# Substitutions in a minibinder against a cyclic nucleotide-binding domain protein

The target was a cyclic nucleotide-binding domain-containing protein from Comamonadaceae, possibly a single domain of it. Its binding site was a largely helical surface, with hydrophobic side chains bordered by polar and charged ones.

Target sequence: MQFLNQIPVGEPISVSRGQSLLVAGGVGPVWRVTQGVFKLERQGQDGPILVQLAQAGDLIGVESLCAEPYAFTAVALVAAQALPLAASQDLDRYTTMTQGFMQQQRQTCDMHRLRTGTIVQRLAYLLTVLGKQADGRVLPVQRKELPTLKEMARVVDSTFETVCRELNTLLPERKQPRLRVPSVWAVGQPFAMAA

Starting minibinder, 89 residues: GDADMRFLAEVLPAIIANLQSPASQDPITRINDKMAAFLLPFYRRLHEQVKRAKGGRLNPVERRVERLLDEAEAALVPRQPANARLAAQ

Backbone model:
């Protein structure tokens, strides 16, 4: 009974990094994140306030089943996909709301872990959130799949400079050949170990 | 069934914790209060179906779910002047 029938209403939508899936005050269906991560934001006096992250497998907009407008704007933190759901029967509504409660405990814990501990610990945890798949596996994340450094800093409550430094420890930007390496190909020459 | 009751034993504490948090105009709290008002009658009906089928002879998990439902329903009452109308539908 608990896993029933989140029936799609249409095709998945792809949402580019920084674009909105839905806007606070809007009306529409419940969405399931199928790939990537969304920020759930509300408007504060000094710009948007990050409330929670919705990872792959999570629902967004469950309040619509209570006849409420969307409480938050959902913005893709990375390139993402979402699938609109039909919840037209009472059983589907109950199952969807129940998942909403279940995921909220984890989402609250995620925000705590992203905002406490060392910056390296916070970034490492963010990488696991970004790598989460809808089937529950956690895959490695490549640099090209990350949020901007400014967005990462906002998520982990740090500065651009600190994130840049600590992220390079976890995910070096790229490996480039050292231009001084080829001296070892010279035949008969003693090799200098300083290089 | 048994899977449903074990599942409710996990979900109901989360609902109770939300209902016992300080009352707030915060959108998450407001939405959670509304969802709880919608879900608790359904969860009670599921439990009552199990209780009726077993002639009232509940196992320890089913008894725990009964207590949790009692607690959640009691916690909802002070949160819900407007939701009394929704529950009556």
């Amino acid at each position: 009974m608990q896993f029933l029938n989140q029936i799609p209403v249409g095709e998945p939508i792809s949402v580019s990094r920084g674009q909105s899936l839905l806007v606070a005050g809007g009306v529409g269906p419940v969405w399931r994140v199928t790939q990537g991560v969304f920020k759930l934001e509300r408007q504060g006096q000094d710009g948007p306030i990050l409330v929670q992250l919705a990872q792959a497998g999570d629902l967004i907009g469950v309040e619509s089943l209570c006849a409420e407008p969307y409480a938050f704007t959902a913005v893709a933190l990375v390139a993402a996909q979402a699938l609109p759901l039909a919840a037209s029967q009472d059983l589907d509504r109950y199952t969807t709301m129940t998942q909403g409660f279940m995921q909220q405990q984890r989402q609250t814990c995620d925000m705590h872990r992203l905002r406490t501990g060392t910056i390296v610990q916070r970034l490492a945890y963010l990488l696991t959130v970004l790598g989460k798949q809808a089937d529950g596996r956690v895959l490695p994340v490549q640099r090209k799949e990350l949020p901007t450094l400014k967005e990462m800093a906002r998520v982990v409550d740090s500065t651009f400079e600190t994130v840049c430094r600590e992220l390079n420890t976890l995910l070096p930007e790229r490996k480039q050949p050292r231009l001084r390496v080829p001296s070892v190909w010279a035949v008969g020459q003693p090799f200098a170990m300083a290089a | 069934g048994d899977a449903d009751m074990r599942f409710l034993a996990e979900v109901l504490p989360a609902i109770i914790a939300n209902l016992q948090s300080p009352a707030s105009q915060d959108p998450i709290t407001r939405i959670n209060d509304k969802m709880a008002a919608f879900l608790l009658p359904f969860y009670r009906r599921l439990h009552e179906q199990v209780k009726r089928a077993k002639g009232g002879r509940l196992n320890p998990v089913e008894r725990r779910v009964e207590r949790l439902l009692d607690e959640a329903e009691a916690a909802l009452v002070p949160r819900q002047p407007a939701n009394a109308r929704l529950a009556a539908q």

The binder initially met the site with two helices. Helix 1 lay against the target's Thr98, Phe101, Met102, Gln104 and Gln105. Helix 2 ran from the target's Phe72 and Glu68, past Cys66, to Phe101, Met97 and Tyr94.

All structures and binding outcomes here were computed, and none came from an assay. At each step, a script made one substitution in the running best, the most favorable design up to that point.

## Step 1. Phe7→Val

With Phe7→Val, the predicted affinity of the binder for the target rose sharply. In helix 1, phenylalanine had rested on the target's Thr98, whereas the smaller valine met its Phe3. Binder Val11 also gained the target's Phe101, while binder Ile28 lost the target's Val51 and Gln52. Helix 1 may have settled more comfortably, although the contacts alone did not establish why the gain was so large. Val7 was carried forward.

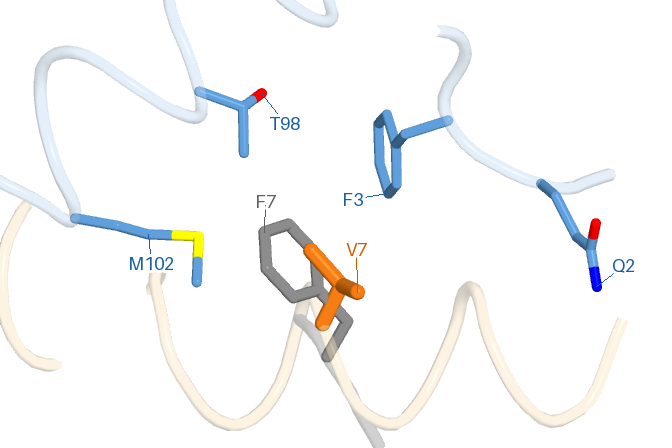
Binder Phe7→Val, with the old side chain in gray, the new one in orange, and target Gln2, Phe3, Thr98 and Met102 in blue. Dashes in these pictures mark polar contacts in a single prediction; some don't hold up in repeat predictions, and the text doesn't count them.

## Step 2. Phe42→His

When Phe42→His was introduced into the running best, predicted binding was left essentially unchanged. This helix 2 phenylalanine had touched the target's Met1 and Tyr94, and histidine kept only Tyr94. A smaller, more polar ring apparently served about as well beside the tyrosine. The running best retained Phe42.

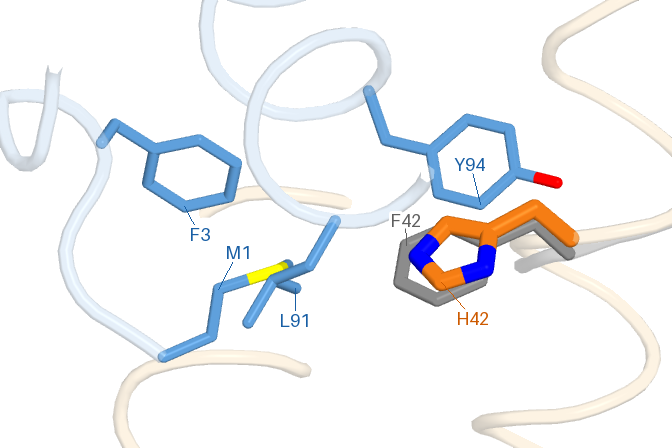
Binder Phe42→His with target Met1, Phe3, Leu91 and Tyr94.

## Step 3. Ile31→Tyr

Once Ile31→Tyr was made, binding was expected to be much poorer. Both side chains lay against the target's Glu63 from helix 2. Elsewhere, binder Glu10 lost the target's Met102, and binder Arg45 lost its hydrogen bond to the target's Tyr94. The long, rigid tyrosine may have fitted badly in a space suited to a compact aliphatic group. Ile31 stayed.

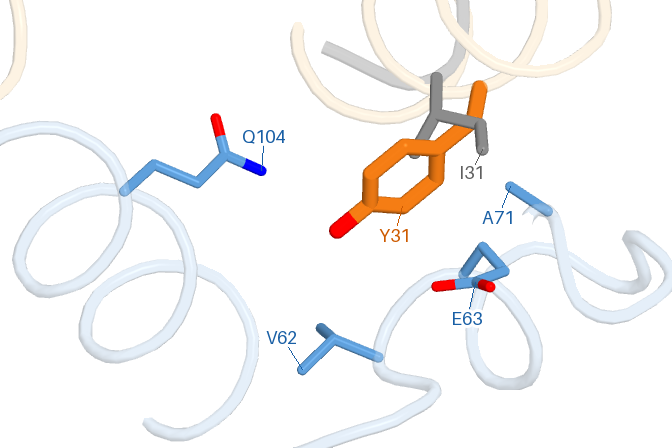
Binder Ile31→Tyr with target Val62, Glu63, Ala71 and Gln104.

## Step 4. Leu39→Glu

The predicted outcome of Leu39→Glu was a large loss of binding. Leucine had nestled among the target's Tyr94, Met97 and Phe101 from helix 2, but glutamate reached only Met97. The binder shifted, losing the hydrogen bond from its Asn32 to target Gln104 and the contacts of its Lys34 and Phe38 with target Cys66 and Tyr94, respectively. Stripping water from a carboxylate is costly, and this hydrophobic patch probably offered little in return. Leu39 was kept.

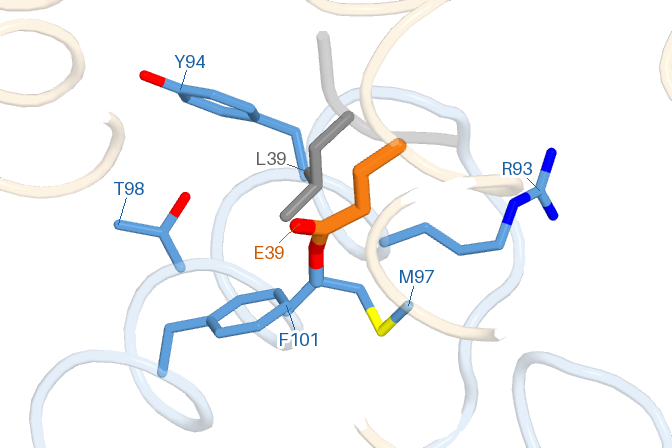
Binder Leu39→Glu with target Arg93, Tyr94, Met97, Thr98 and Phe101.

## Step 5. Phe38→Ser

With Phe38→Ser, the computed affinity stayed about where it was. The helix 2 ring had covered the target's Arg93, Tyr94 and Met97, while serine touched only Met97. Among other adjustments, binder Ile31 gained the target's Glu68, and binder Met35 traded the target's Cys66 for Val62. Either these changes compensated or the ring contributed less than its broad footprint suggested. Phe38 remained.

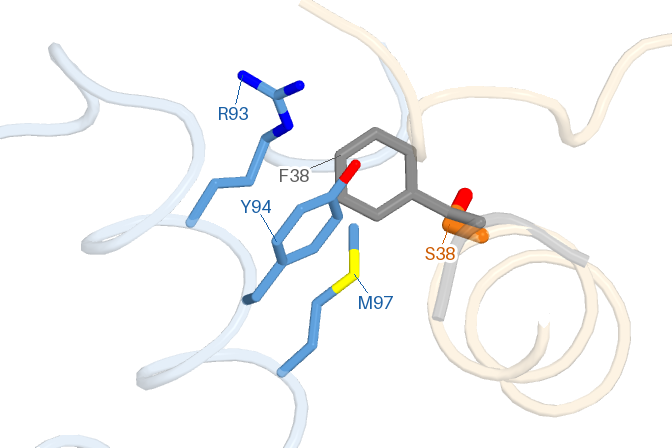
Binder Phe38→Ser with target Arg93, Tyr94 and Met97.

## Step 6. Ile15→Arg

When Ile15→Arg was introduced into helix 1, modelled binding was weakened. Arginine preserved isoleucine's contact with the target's Phe101 and added a hydrogen bond to its Gln104. Binder Phe38 gained target Cys66, but binder Glu10, Val11 and Asn32 lost target Met102, Thr98 and Phe101, respectively. The new hydrogen bond apparently could not make up for replacing a compact, branched side chain beside the aromatic ring. Ile15 stayed.

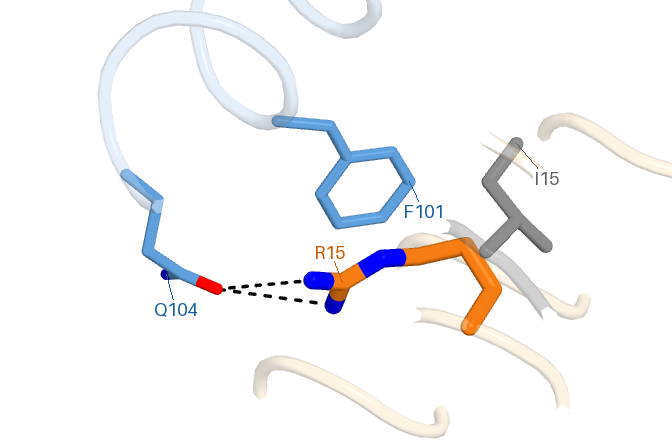
Binder Ile15→Arg with target Phe101 and Gln104.

## Step 7. Ile15→Leu

Once Ile15→Leu was made, binding was predicted to be poorer. Leucine still met the target's Phe101, and the only contact lost was the distant hydrogen bond from binder Arg45 to target Tyr94. Leucine matches isoleucine in size and is similarly hydrophobic, but branches one carbon farther from the backbone. Together with the arginine result, this suggested that isoleucine's particular shape mattered. It was again retained.

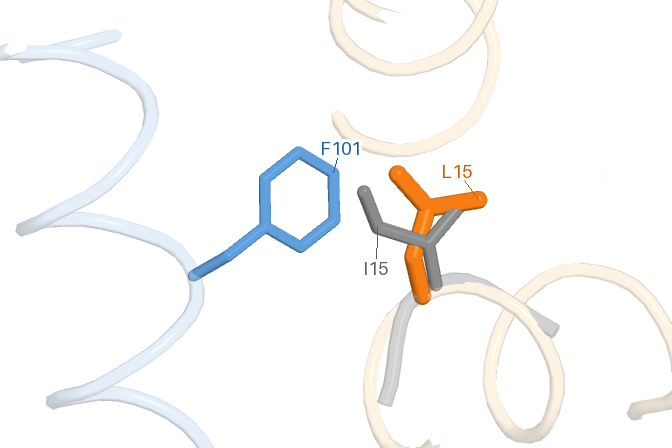
Binder Ile15→Leu with target Phe101.

## Step 8. Met35→Phe

The computed outcome of Met35→Phe was no real change in binding. In the middle of the helix 2 contact face, methionine had touched the target's Cys66, Met97 and Phe101. Phenylalanine kept the first two, gave up Phe101 and reached Val62 and Leu65. New packing appeared elsewhere, but binder Asn32 and Arg45 lost their hydrogen bonds to target Gln104 and Tyr94. Gains and losses may have cancelled, and the substitution was not adopted.

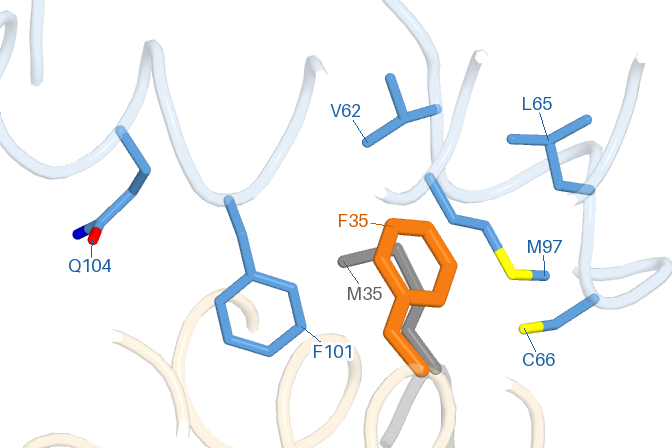
Binder Met35→Phe with target Val62, Leu65, Cys66, Met97, Phe101 and Gln104.

## Step 9. Asp26→Ala

With Asp26→Ala, the predicted affinity held roughly steady. Aspartate, in a binder loop just before helix 2, had formed a salt bridge with the target's Arg42. Alanine found no lasting partner, although binder Ile31 gained the target's Glu68. Salt bridges exposed to water often contribute little net energy, which may have been the case here. Asp26 was kept.

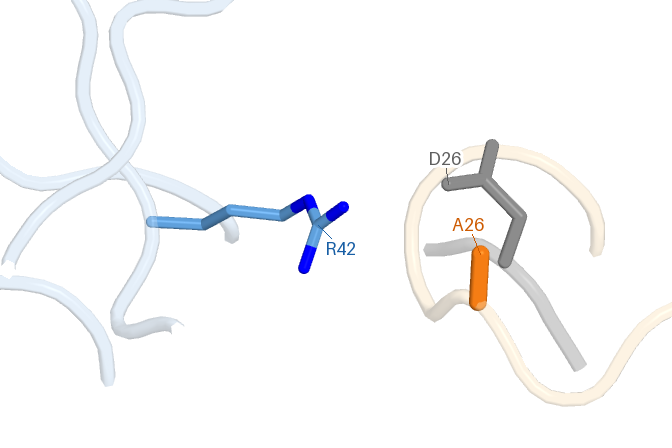
Binder Asp26→Ala with target Arg42.

## Step 10. Glu10→Phe

When Glu10→Phe was introduced into the running best, computed binding was essentially unaltered. This helix 1 glutamate had leaned on the target's Met102, and phenylalanine touched both Met102 and Gln105. The ring may have remained too exposed for its extra hydrophobic surface to help. Glu10 stayed.

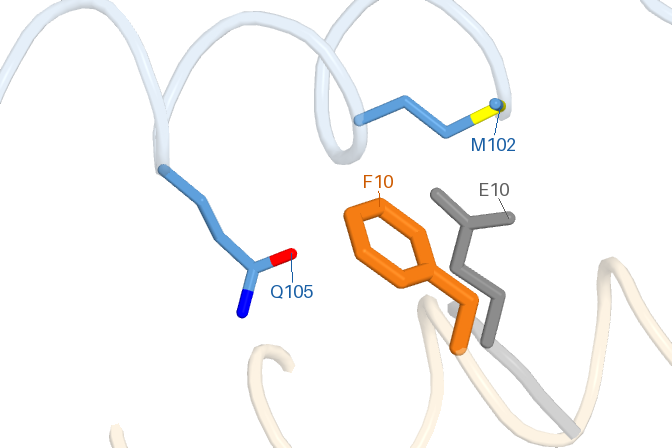
Binder Glu10→Phe with target Met102 and Gln105.

## Step 11. Asp26→Glu

Once Asp26→Glu was made, binding was expected to be comparable. The longer acid preserved the loop's salt bridge with the target's Arg42 and also lay against that residue, while binder Ile31 gained the target's Glu68. Neither removing nor extending the acid made much difference, so this pairing was probably a minor contributor. Asp26 remained.

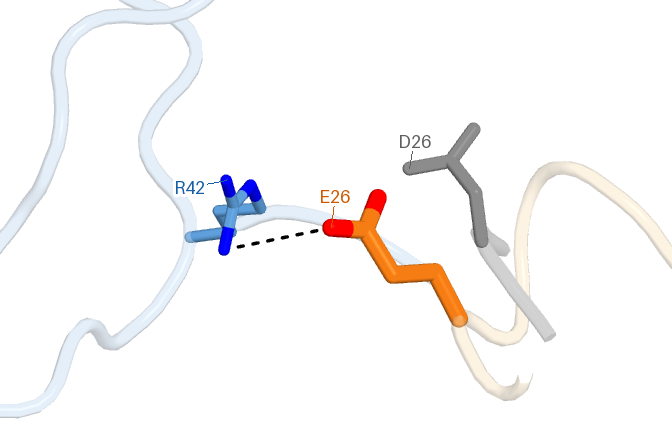
Binder Asp26→Glu with target Arg42.

## Step 12. Val7→Ile

The predicted outcome of Val7→Ile was no appreciable change in binding. Valine had rested against the target's Phe3, whereas isoleucine, one carbon larger, only grazed its Thr98 and Met102. Giving up Phe3 at no evident cost suggested that this contact was not, by itself, the reason for the gain in step 1. Val7 was retained.

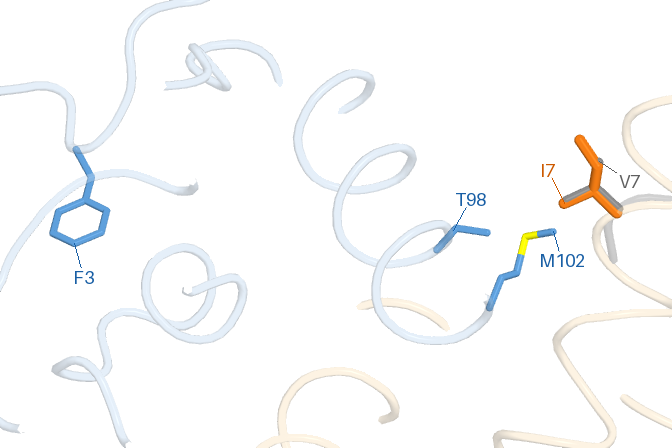
Binder Val7→Ile with target Phe3, Thr98 and Met102.

## Step 13. Met35→Leu

With Met35→Leu, the predicted affinity rose. Leucine kept methionine's contacts with the target's Cys66, Met97 and Phe101 and added Val62. Binder Pro27 gained target Phe72, and binder Ile28 gained target Val51 and Gln104. In exchange, binder Val11 lost target Thr98 and Phe101, and binder Phe38 lost target Tyr94.

Unlike phenylalanine in step 8, leucine reached the target's Val62 without surrendering Phe101. It plausibly fitted this hydrophobic patch better, with less flexibility to lose on binding than methionine. Leu35 joined Val7 in the running best.

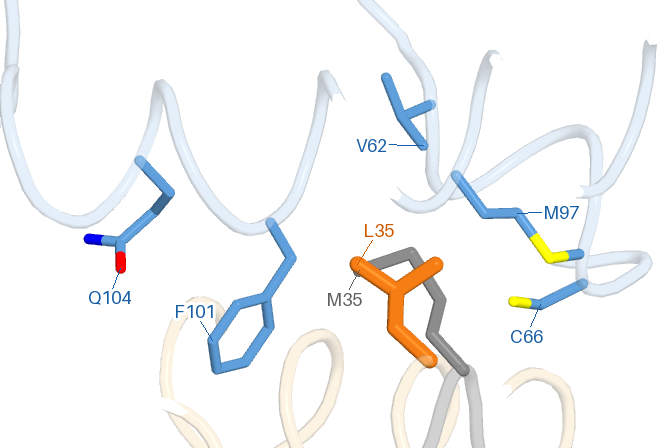
Binder Met35→Leu with target Val62, Cys66, Met97, Phe101 and Gln104.

## Step 14. Val7→Tyr

When Val7→Tyr was introduced, modelled binding was left much the same. In this running best, valine only brushed the target's Thr98. Tyrosine made fuller contact with it, as did binder Val11, while binder Glu10 lost the target's Met102. An aromatic ring was thus tolerated, at least alongside Leu35, so size alone was a doubtful explanation for step 1. Val7 stayed.

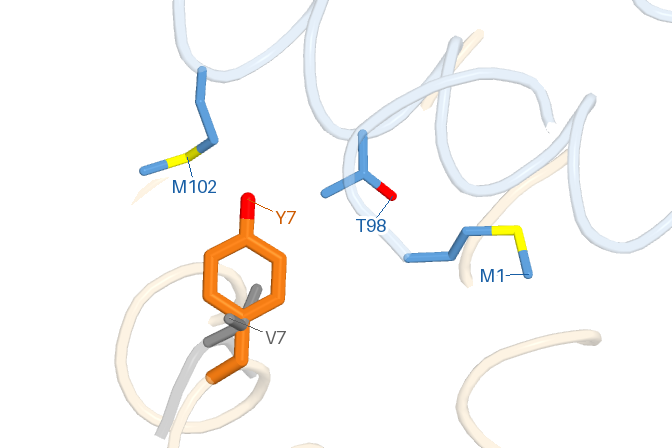
Binder Val7→Tyr with target Met1, Thr98 and Met102.

## Step 15. Leu39→Tyr

Once Leu39→Tyr was made, binding was predicted to be far poorer. Leucine had sat against the target's Tyr94 and Met97, but the tyrosine variant could not be placed reliably on the target, leaving its contacts uncertain. Taken with the glutamate result, this suggested a need for a nonpolar side chain of moderate size. Leu39 was kept.

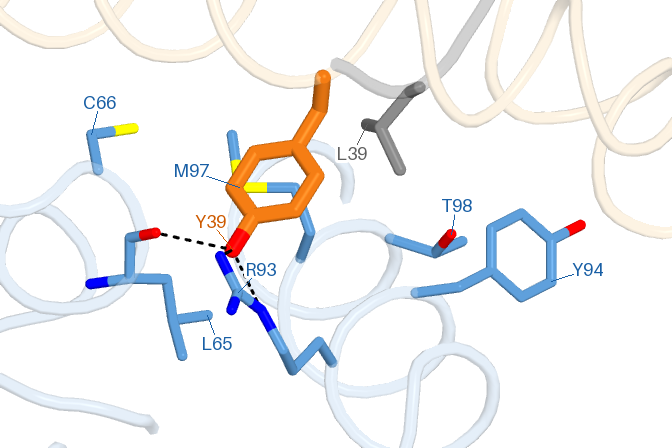
Binder Leu39→Tyr with target Leu65, Cys66, Arg93, Tyr94, Met97 and Thr98.

## Step 16. Phe42→His

The computed outcome of Phe42→His, now alongside Leu35, was no real change in binding. As in step 2, histidine held on to the target's Tyr94 and let go of Met1. Binder Pro27 also gained the target's Arg42. The repeat supported the inference that either ring sufficed here, and Phe42 remained.

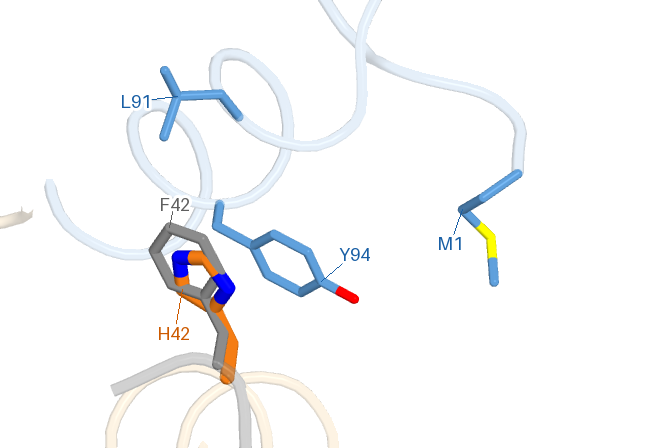
Binder Phe42→His with target Met1, Leu91 and Tyr94.

## What this target wants from a binder

The best design overall carried Phe7→Val and Met35→Leu. It was predicted to bind far better than the starting design, and its interface was modelled with confidence.

Final sequence: GDADMRVLAEVLPAIIANLQSPASQDPITRINDKLAAFLLPFYRRLHEQVKRAKGGRLNPVERRVERLLDEAEAALVPRQPANARLAAQ

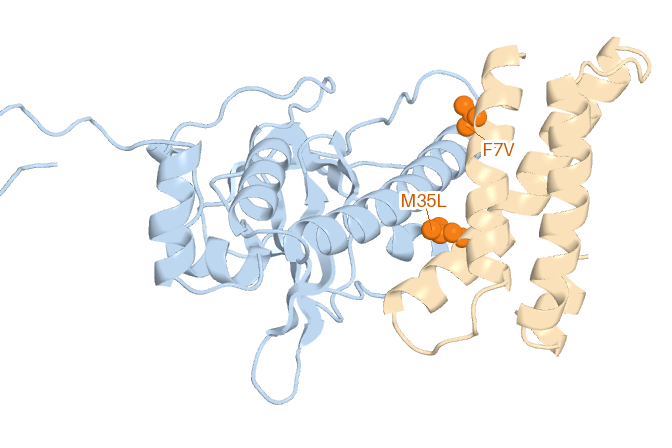
The whole final complex, with the target in pale blue, the binder in pale orange, and the substituted binder side chains Val7 and Leu35 as orange spheres.

The predictions favored medium-sized aliphatic side chains against the target's Val62, Cys66, Tyr94, Met97 and Phe101. At binder position 35, leucine did better than methionine, which phenylalanine only matched. Binder Leu39, Ile15 and Ile31, the last beside target Glu63, each outperformed every replacement tried. At binder position 7, valine was strongly favored over the original phenylalanine, although isoleucine and tyrosine later matched valine, leaving no simple size rule.

Around this core, binder positions 10, 26, 38 and 42 tolerated the substitutions tried without predicted benefit. Binder Arg30 and Lys34 formed salt bridges with target Glu68, and binder Tyr43 made a hydrogen bond to target Thr98, but their importance went untested.

The predictions argued most strongly against glutamate or tyrosine at binder position 39 and tyrosine at 31, and also against arginine or even leucine at 15. Overall, they favored a well-shaped nonpolar core over added bulk or charge within it.